Side-chain replacements in an antibody Fv against acyl carrier protein

The target is acyl carrier protein from Planctomycetota.

Target sequence: MVLDQVRACMAKALKLDPSAVGSVNLNTTAADLPGWTSVTHLALVLELETAFKIRFDNDEIVSLGSVEAIMEALSRKGITQ

Starting Fv, numbered sequentially along each chain: VH: EVQLVESGGGLVQPGGSLRLSCAASGFTFINFDMHWVRQAPGKGLEWVGLITPYNGDTIYDPKFQDRATISADNSKNTAYLQMNSLRAEDTAVYYCARDGLFRLDYWGQGTLVTVSS VL: DIQMTQSPSSLSASVGDRVTITCRASRDIDGQLNWYQQKPGKAPKVLIYYTKHLEEGVPSRFSGSGSGTDYTLTISSLQPEDFATYYCLQIYDFPQTFGQGTKVEIK

The predicted pose of the binder on its target:
Amino acid sequence: MVLDQVRACMAKALKLDPSAVGSVNLNTTAADLPGWTSVTHLALVLELETAFKIRFDNDEIVSLGSVEAIMEALSRKGITQ
Amino acid sequence: EVQLVESGGGLVQPGGSLRLSCAASGFTFINFDMHWVRQAPGKGLEWVGLITPYNGDTIYDPKFQDRATISADNSKNTAYLQMNSLRAEDTAVYYCARDGLFRLDYWGQGTLVTVSS
Amino acid sequence: DIQMTQSPSSLSASVGDRVTITCRASRDIDGQLNWYQQKPGKAPKVLIYYTKHLEEGVPSRFSGSGSGTDYTLTISSLQPEDFATYYCLQIYDFPQTFGQGTKVEIK
């Protein structure tokens, strides 16, 4: 559930092909996906903030380079599904 | 291990052209933006531009945009910097660097371009 | 273009000294400021990114701070291997722009 919402945010912000979205899992990092760059990362952070109605600070923004890191940061903000 | 190796530097006449290469290995090339940075002898670092290899998009410092072209050949894991209409002030070591999110985390050794009559 | 002004342009210090290098942006760059070290004849190496985040393998004597337009690199106890030129780079807007560099010499 939370992971599916994260996938949707990633698909939109990173402009992922449907096949790439389906392969996104807890082990996926920025090094694993074409299109996950510094610019699109900031777009992804904004999509996550909007979807989950939260804010990330700069320390969090730079640490969110993996799906696992995103899920852990969401969990720390009370989003556990 | 991540490696970047520049080549194609050398002596060139004013008004001439050069194509520099940046051969990449040890990582999935299309997943990372590639930057070009130069340094004139005894001077500081100057950003030239970047490419997103997966879609071919480029961004340049405007001072180079009319005479520089950054490109990539994804089948060779190689980025290129083509420079035309070279001037003496273009004499520099040219580096390529990988963008590892928010920083240039790996750099090549640089290749020297000397523009002289 | 965002101009980056480093100070000082050069300094001499002894092993064990605390060294501070500053970088000022012509506009607010929202913490998007990196620090690079370059030794003679070598490519630059990232030390710190996004104001204060230490790159993997960089000694903890290096630290960064700042906000808005004003940023600082600190070396808490200068070592012989820290003889180098240091550059800031803003990544907030294109073109990305370096400061002019600070040469650190060991007395």

All structures here are computer models, and every effect on binding is predicted from them rather than measured.

1. The starting Fv is the first reference, and this design adds heavy-chain N31L and Y54V and light-chain Y50N. Asn31 hydrogen-bonds to the backbone of target Ala31, Tyr54 rests on target Pro34, and Tyr50 lies against target Asn58 and Val62. Predicted binding after these replacements is much weaker. The model finds no reliable placement for the Fv, so the damage cannot be traced to one replacement.

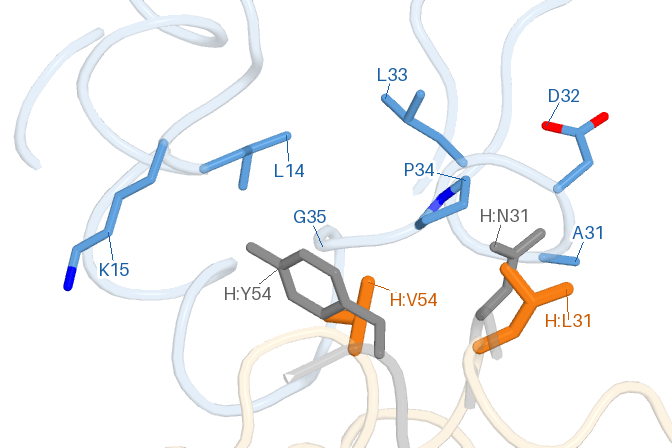
Heavy-chain N31L and Y54V near target Ala31 and Pro34, with old side chains gray, new ones orange and target residues blue. The close-ups each come from a single predicted structure, whose polar contacts are dashed; the description keeps to bonds found in a majority of the models.

2. Heavy-chain L101P replaces a CDR-H3 leucine that contacts target Ala30, Thr37 and His41. The takeaway is that predicted binding deteriorates sharply. No dependable arrangement of the complex emerges. Proline restricts the backbone and lacks an amide hydrogen, so it may distort this loop.

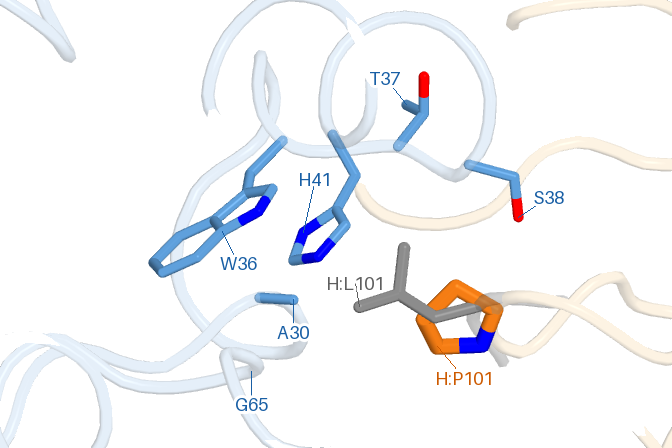
Heavy-chain L101P near target Ala30, Thr37 and His41.

3. This design combines heavy-chain N31S and D99Y with light-chain H53M. The old residues hydrogen-bond to target Ala31, Ser38 and Asp59, respectively. Following these replacements, the modelled complex shows severely impaired binding. Its geometry is uncertain, but bulky tyrosine and nonpolar methionine are plausibly poor substitutes for the original polar groups.

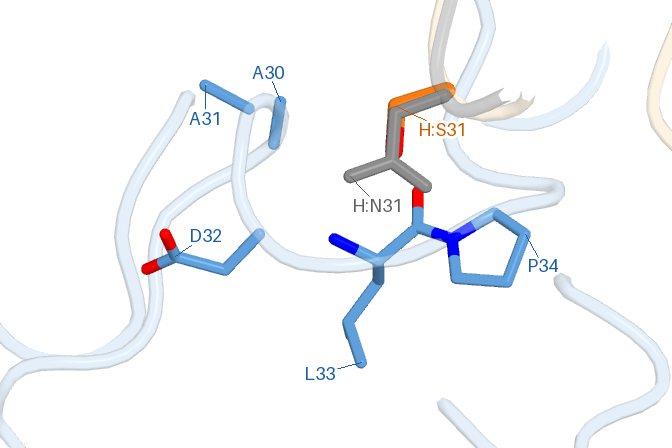
Heavy-chain N31S, laid onto the reference pose, near target Ala31 and Pro34.

4. Heavy-chain F32S replaces a ring touching target Ala31, and light-chain Y50H replaces one touching target Asn58 and Val62. Carrying both, the binder is predicted to bind far less well than the reference. Ser32 makes no lasting contact, His50 keeps only Val62, and light-chain His53 loses its hydrogen bond to target Asp59. The smaller side chains may loosen the fit of both chains.

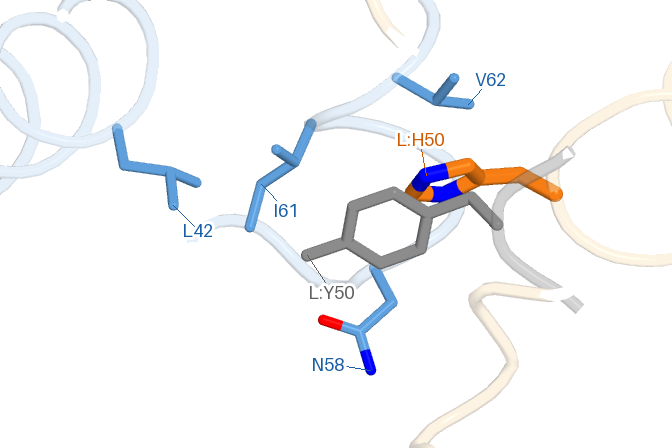
Light-chain Y50H near target Asn58 and Val62.

5. Heavy-chain L101K changes the leucine beside target Ala30, Thr37 and His41, while light-chain H53N changes the histidine on target Asp59 and Val62. When introduced together, they have essentially no effect on predicted binding, and the reference stays. Asn53 disengages, but the Lys101 backbone hydrogen-bonds to target Ser38, and heavy-chain Asp33 gains hydrogen bonds to target Thr37 and the Val39 backbone. These gains may offset the lost contacts.

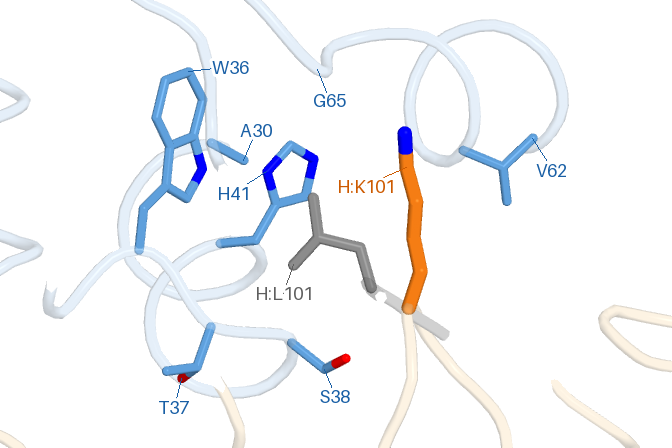
Heavy-chain L101K near target Thr37, Ser38 and His41.

6. Heavy-chain N31Y replaces the asparagine bonded to target Ala31, and light-chain K52N replaces a lysine salt-bridged to target Asp59. Binding after these replacements is predicted to be weaker. Tyr31 lies along target residues 31 to 34 without the hydrogen bond, and Asn52 only grazes Asp59. Wider packing apparently does not repay the lost polar interactions.

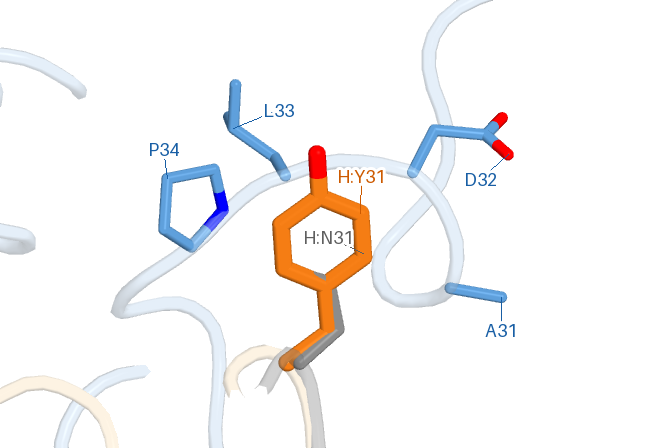
Heavy-chain N31Y near target Ala31, Asp32, Leu33 and Pro34.

7. Heavy-chain I30L and L101I each exchange a side chain for its isomer. Ile30 touches target Pro34, and Leu101 touches target Ala30, Thr37 and His41. The takeaway for this pair is that computed binding deteriorates. Leu30 hardly reaches Pro34, while Ile101 keeps the old partners and adds target Ser38. These contacts do not clearly explain the decline.

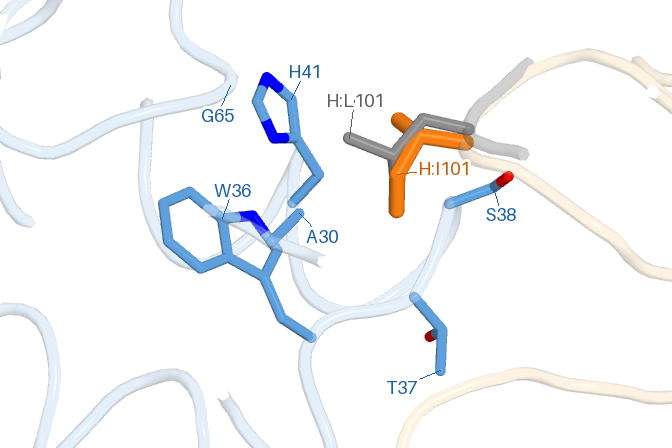
Heavy-chain L101I near target Ala30, Thr37, Ser38 and His41.

8. Heavy-chain N31M and F32W enlarge neighboring CDR-H1 residues that both contact target Ala31. Following these replacements, the complex shows impaired binding in the prediction. Trp32 still meets Ala31, and Met31 covers target residues 31 to 34 but makes no hydrogen bond. The target backbone here may prefer a polar partner to extra bulk.

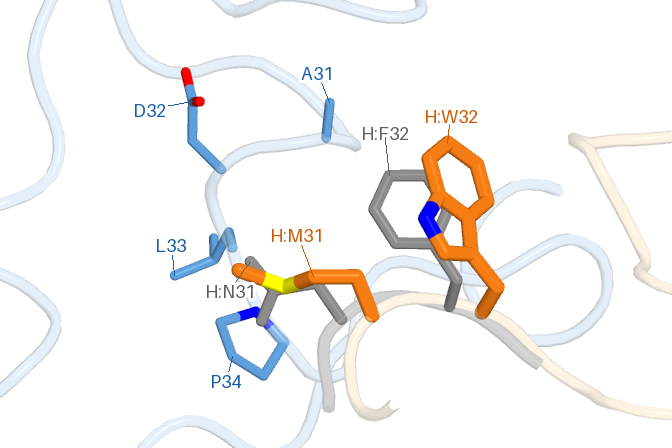
Heavy-chain N31M and F32W near target Ala31, Leu33 and Pro34.

9. Heavy-chain F32L and light-chain F94L replace rings that rest on target Ala31 and Val39, respectively. With both leucines, the binder falls far below the reference in expected binding. Neither leucine holds a steady contact, perhaps because each has less reach than phenylalanine. Their separate costs are unknown.

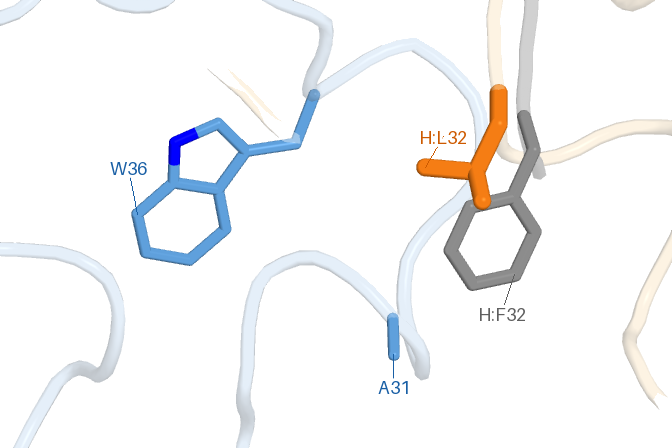
Heavy-chain F32L near target Ala31 and Trp36.

10. Heavy-chain F102L alters a CDR-H3 residue that lies against target Ser38, His41 and Leu42 and hydrogen-bonds to Ser38 through its backbone. Introduced alone, it improves predicted binding, and this design becomes the reference. Leu102 keeps the hydrogen bond and trades target His41 for Val62, while light-chain Tyr50 gains target Ile61. A branched aliphatic side chain probably fits the nonpolar surface formed by these target helices better than a flat ring.

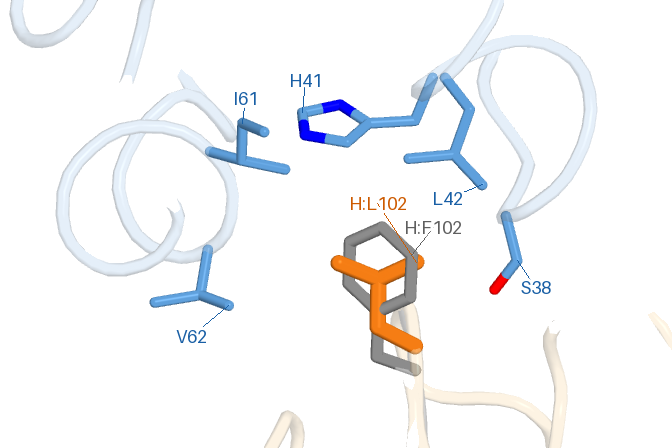
Heavy-chain F102L near target Ser38, His41, Leu42 and Val62.

11. This design adds heavy-chain N31T and T58A. Asn31 now touches target Ala31 and Pro34 and bonds to the Ala31 backbone, whereas Thr58 in CDR-H2 has no stable contact. Modelled binding after these replacements is stronger, and both join F102L in the reference. Thr31 keeps the hydrogen bond and adds target Asp32 and Leu33, while Ala58 stays out of contact. Threonine's combination of a hydroxyl and a methyl group is the likelier cause, although T58A could act indirectly.

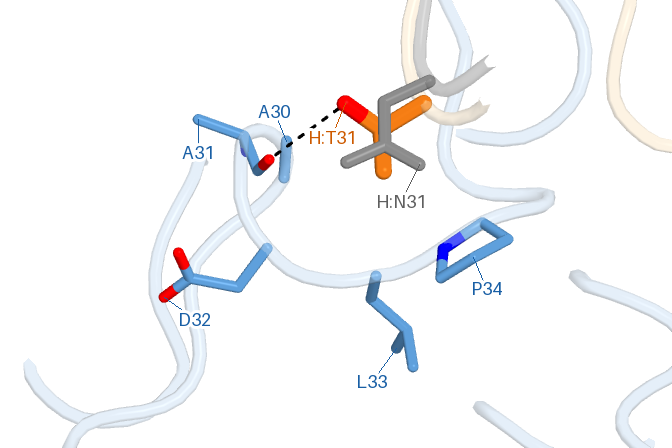
Heavy-chain N31T near target Ala31, Asp32, Leu33 and Pro34.

12. Heavy-chain N55L accompanies light-chain Y92F and F94T. Of the old residues, only Phe94 steadily touches the target, at Val39. The takeaway here is that binding is expected to deteriorate. None of the new residues engages the target, and heavy-chain Tyr54 loses target Gly35. Removing the ring from Val39 may contribute, as in design 9.

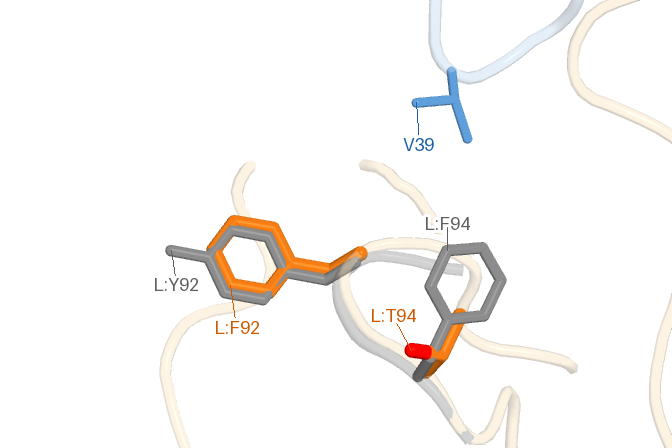
Light-chain F94T and Y92F, shown with target Val39.

13. Light-chain Y50L replaces the CDR-L2 tyrosine spanning target Asn58, Ile61 and Val62. Following this replacement, the complex shows greatly impaired predicted binding. The leucine reaches only Val62, and heavy-chain Leu101 and Leu102 and light-chain Phe94 lose packing, although hydrogen bonds appear elsewhere. This design isolates the tyrosine, whose broad ring seems to cover the target helix and steady the surrounding interface.

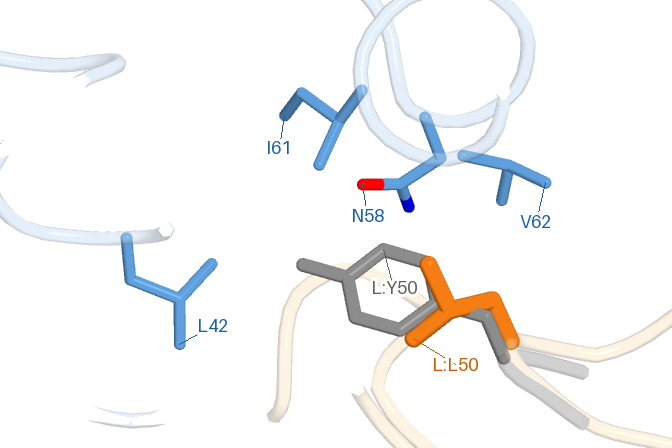
Light-chain Y50L near target Asn58, Ile61 and Val62.

14. Heavy-chain D33Q and L101N come with light-chain H53V. Asp33 touches target Thr37, Leu101 touches target Ala30, Thr37 and His41, and His53 hydrogen-bonds to target Asp59. Carrying all three, the binder is predicted to be heavily impaired relative to the reference. The Fv shifts on the target: Gln33 stays on Thr37, Asn101 bonds to the backbone of target Val62, and Val53 touches only Val62. The new position probably suits the surface less well.

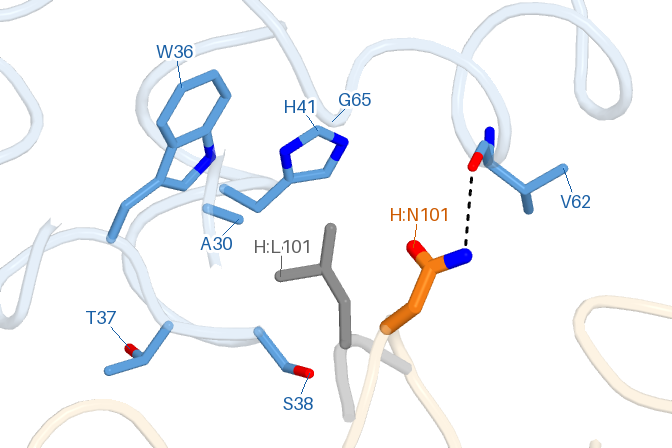
Heavy-chain L101N near target Thr37, His41 and Val62.

15. Light-chain E55Q removes a charge from a CDR-L2 position with no persistent target contact. When introduced into this binder, it leaves predicted binding about the same and is not kept. Gln55 also lacks a target partner, which likely explains the indifference.

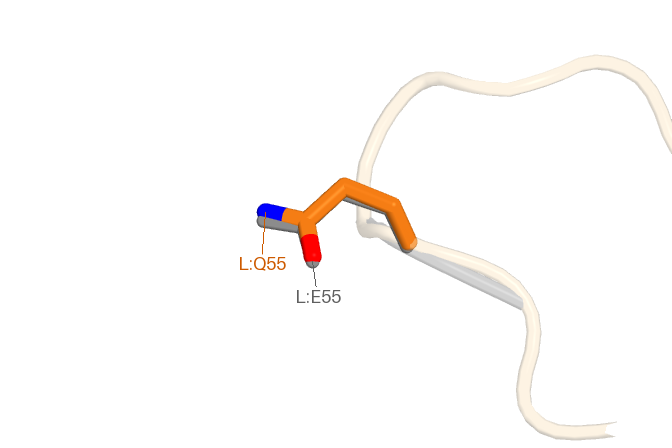
Light-chain E55Q, with no target residue close enough to be drawn.

16. This design joins heavy-chain D99S to light-chain Y50D and H53K. Asp99 bonds to target Ser38, while Tyr50 and His53 cover the target helix from Asn58 to Val62. Computed binding after these replacements is far weaker. No trustworthy pose is available to inspect, but design 13 suggests that losing the tyrosine could account for much of the drop.

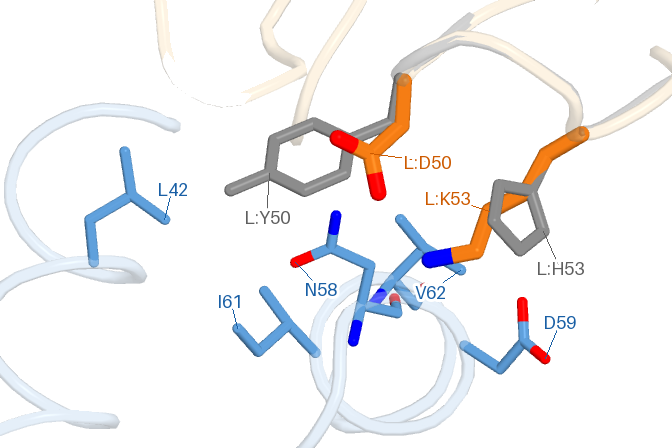
Light-chain Y50D and H53K, laid onto the reference pose, near target Asn58, Asp59 and Val62.

17. Heavy-chain Y54R replaces the tyrosine on target Pro34 and Gly35, and heavy-chain L102R replaces the leucine on target Ser38, Leu42 and Val62. The takeaway for the two arginines is that predicted binding deteriorates greatly. The model cannot settle on a complex. Burying a charge against Leu42 and Val62 is one plausible cost.

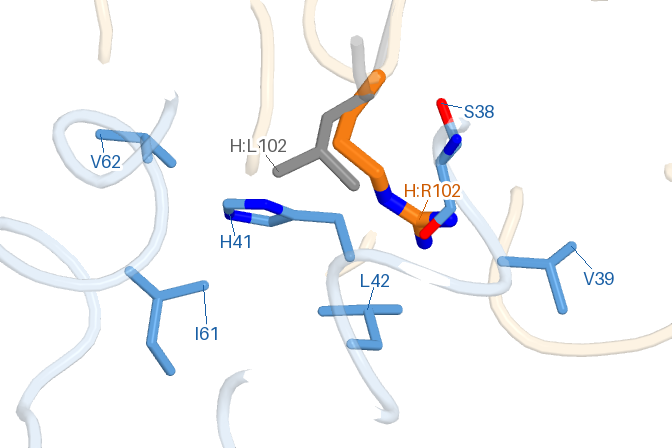
Heavy-chain L102R, laid onto the reference pose, near target Ser38, Leu42 and Val62.

18. Heavy-chain I30L and F32H are combined with light-chain Q32R. Phe32 rests on target Ala31, while Ile30 and Gln32 merely brush target Pro34 and Leu42, respectively. Following these replacements, the modelled complex shows improved binding, and this design becomes the reference. Leu30 sits against Pro34 and forms a backbone-to-backbone hydrogen bond with target Gly35, whereas His32 and Arg32 make only glancing contacts. Heavy-chain Thr31 loses its bond to Ala31, but heavy-chain Asp33 gains bonds to target Thr37 and the backbones of Ser38 and Val39. The gain may come from seating this carboxylate at the start of a target helix, where backbone amides typically need acceptors. No single replacement can take the credit, and I30L also appears in the less favorable design 7.

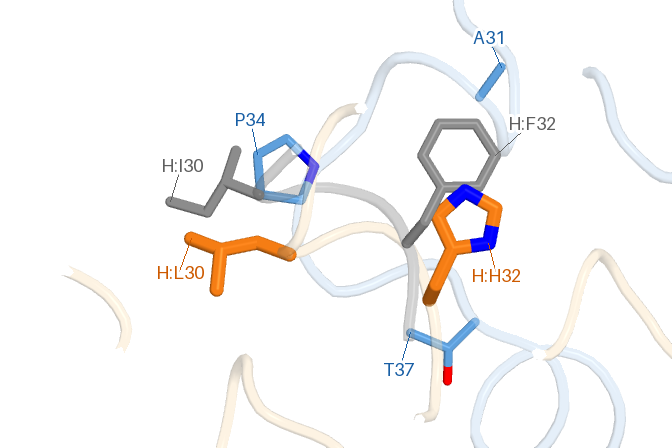
Heavy-chain I30L and F32H near target Ala31, Pro34 and Thr37.

Design 18 is the best overall, with a confidently modelled interface and far better predicted binding than the start. It carries heavy-chain I30L, N31T, F32H, T58A and F102L and light-chain Q32R.

Final sequence: VH: EVQLVESGGGLVQPGGSLRLSCAASGFTFLTHDMHWVRQAPGKGLEWVGLITPYNGDAIYDPKFQDRATISADNSKNTAYLQMNSLRAEDTAVYYCARDGLLRLDYWGQGTLVTVSS VL: DIQMTQSPSSLSASVGDRVTITCRASRDIDGRLNWYQQKPGKAPKVLIYYTKHLEEGVPSRFSGSGSGTDYTLTISSLQPEDFATYYCLQIYDFPQTFGQGTKVEIK

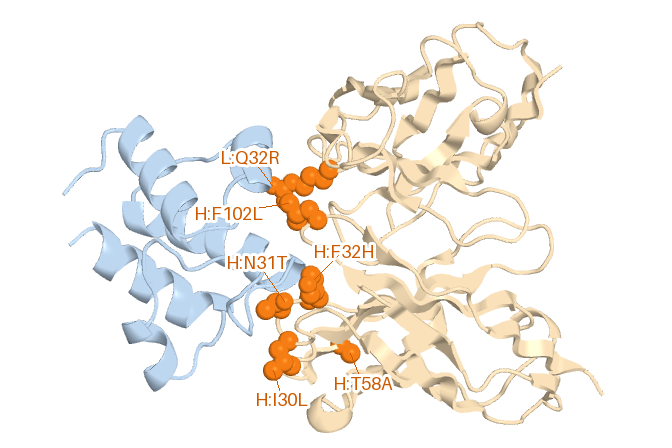
The whole final complex, with the target pale blue, the binder pale orange and side chains that differ from the start as orange spheres.

Around target Thr37, Ser38 and Val39, the predictions favor short hydrogen-bond acceptors at heavy-chain Asp33 and Asp99, supported by backbone bonds from CDR-H3. Nearby, they favor aliphatic packing, with heavy-chain Leu101 on target His41 and heavy-chain Leu102 on target Leu42 and Val62. Along the target loop from Ala31 to Gly35, the preferred heavy-chain combination is Leu30, a compact Thr31 and an aromatic Tyr54. On the target helix from Asn58 to Val62, the models favor light-chain Tyr49 and Tyr50 for broad packing, with light-chain Lys52 and His53 as charged and polar partners for target Asp59.

The clearest things to avoid, each tested alone, are proline at heavy-chain 101 and leucine at light-chain 50. With less certainty, the combined replacements argue against large residues at heavy-chain 31, arginine at heavy-chain 54 or 102, smaller residues at light-chain 94, and removing the side chains that bond to target Ser38 or Asp59 without compensating contacts.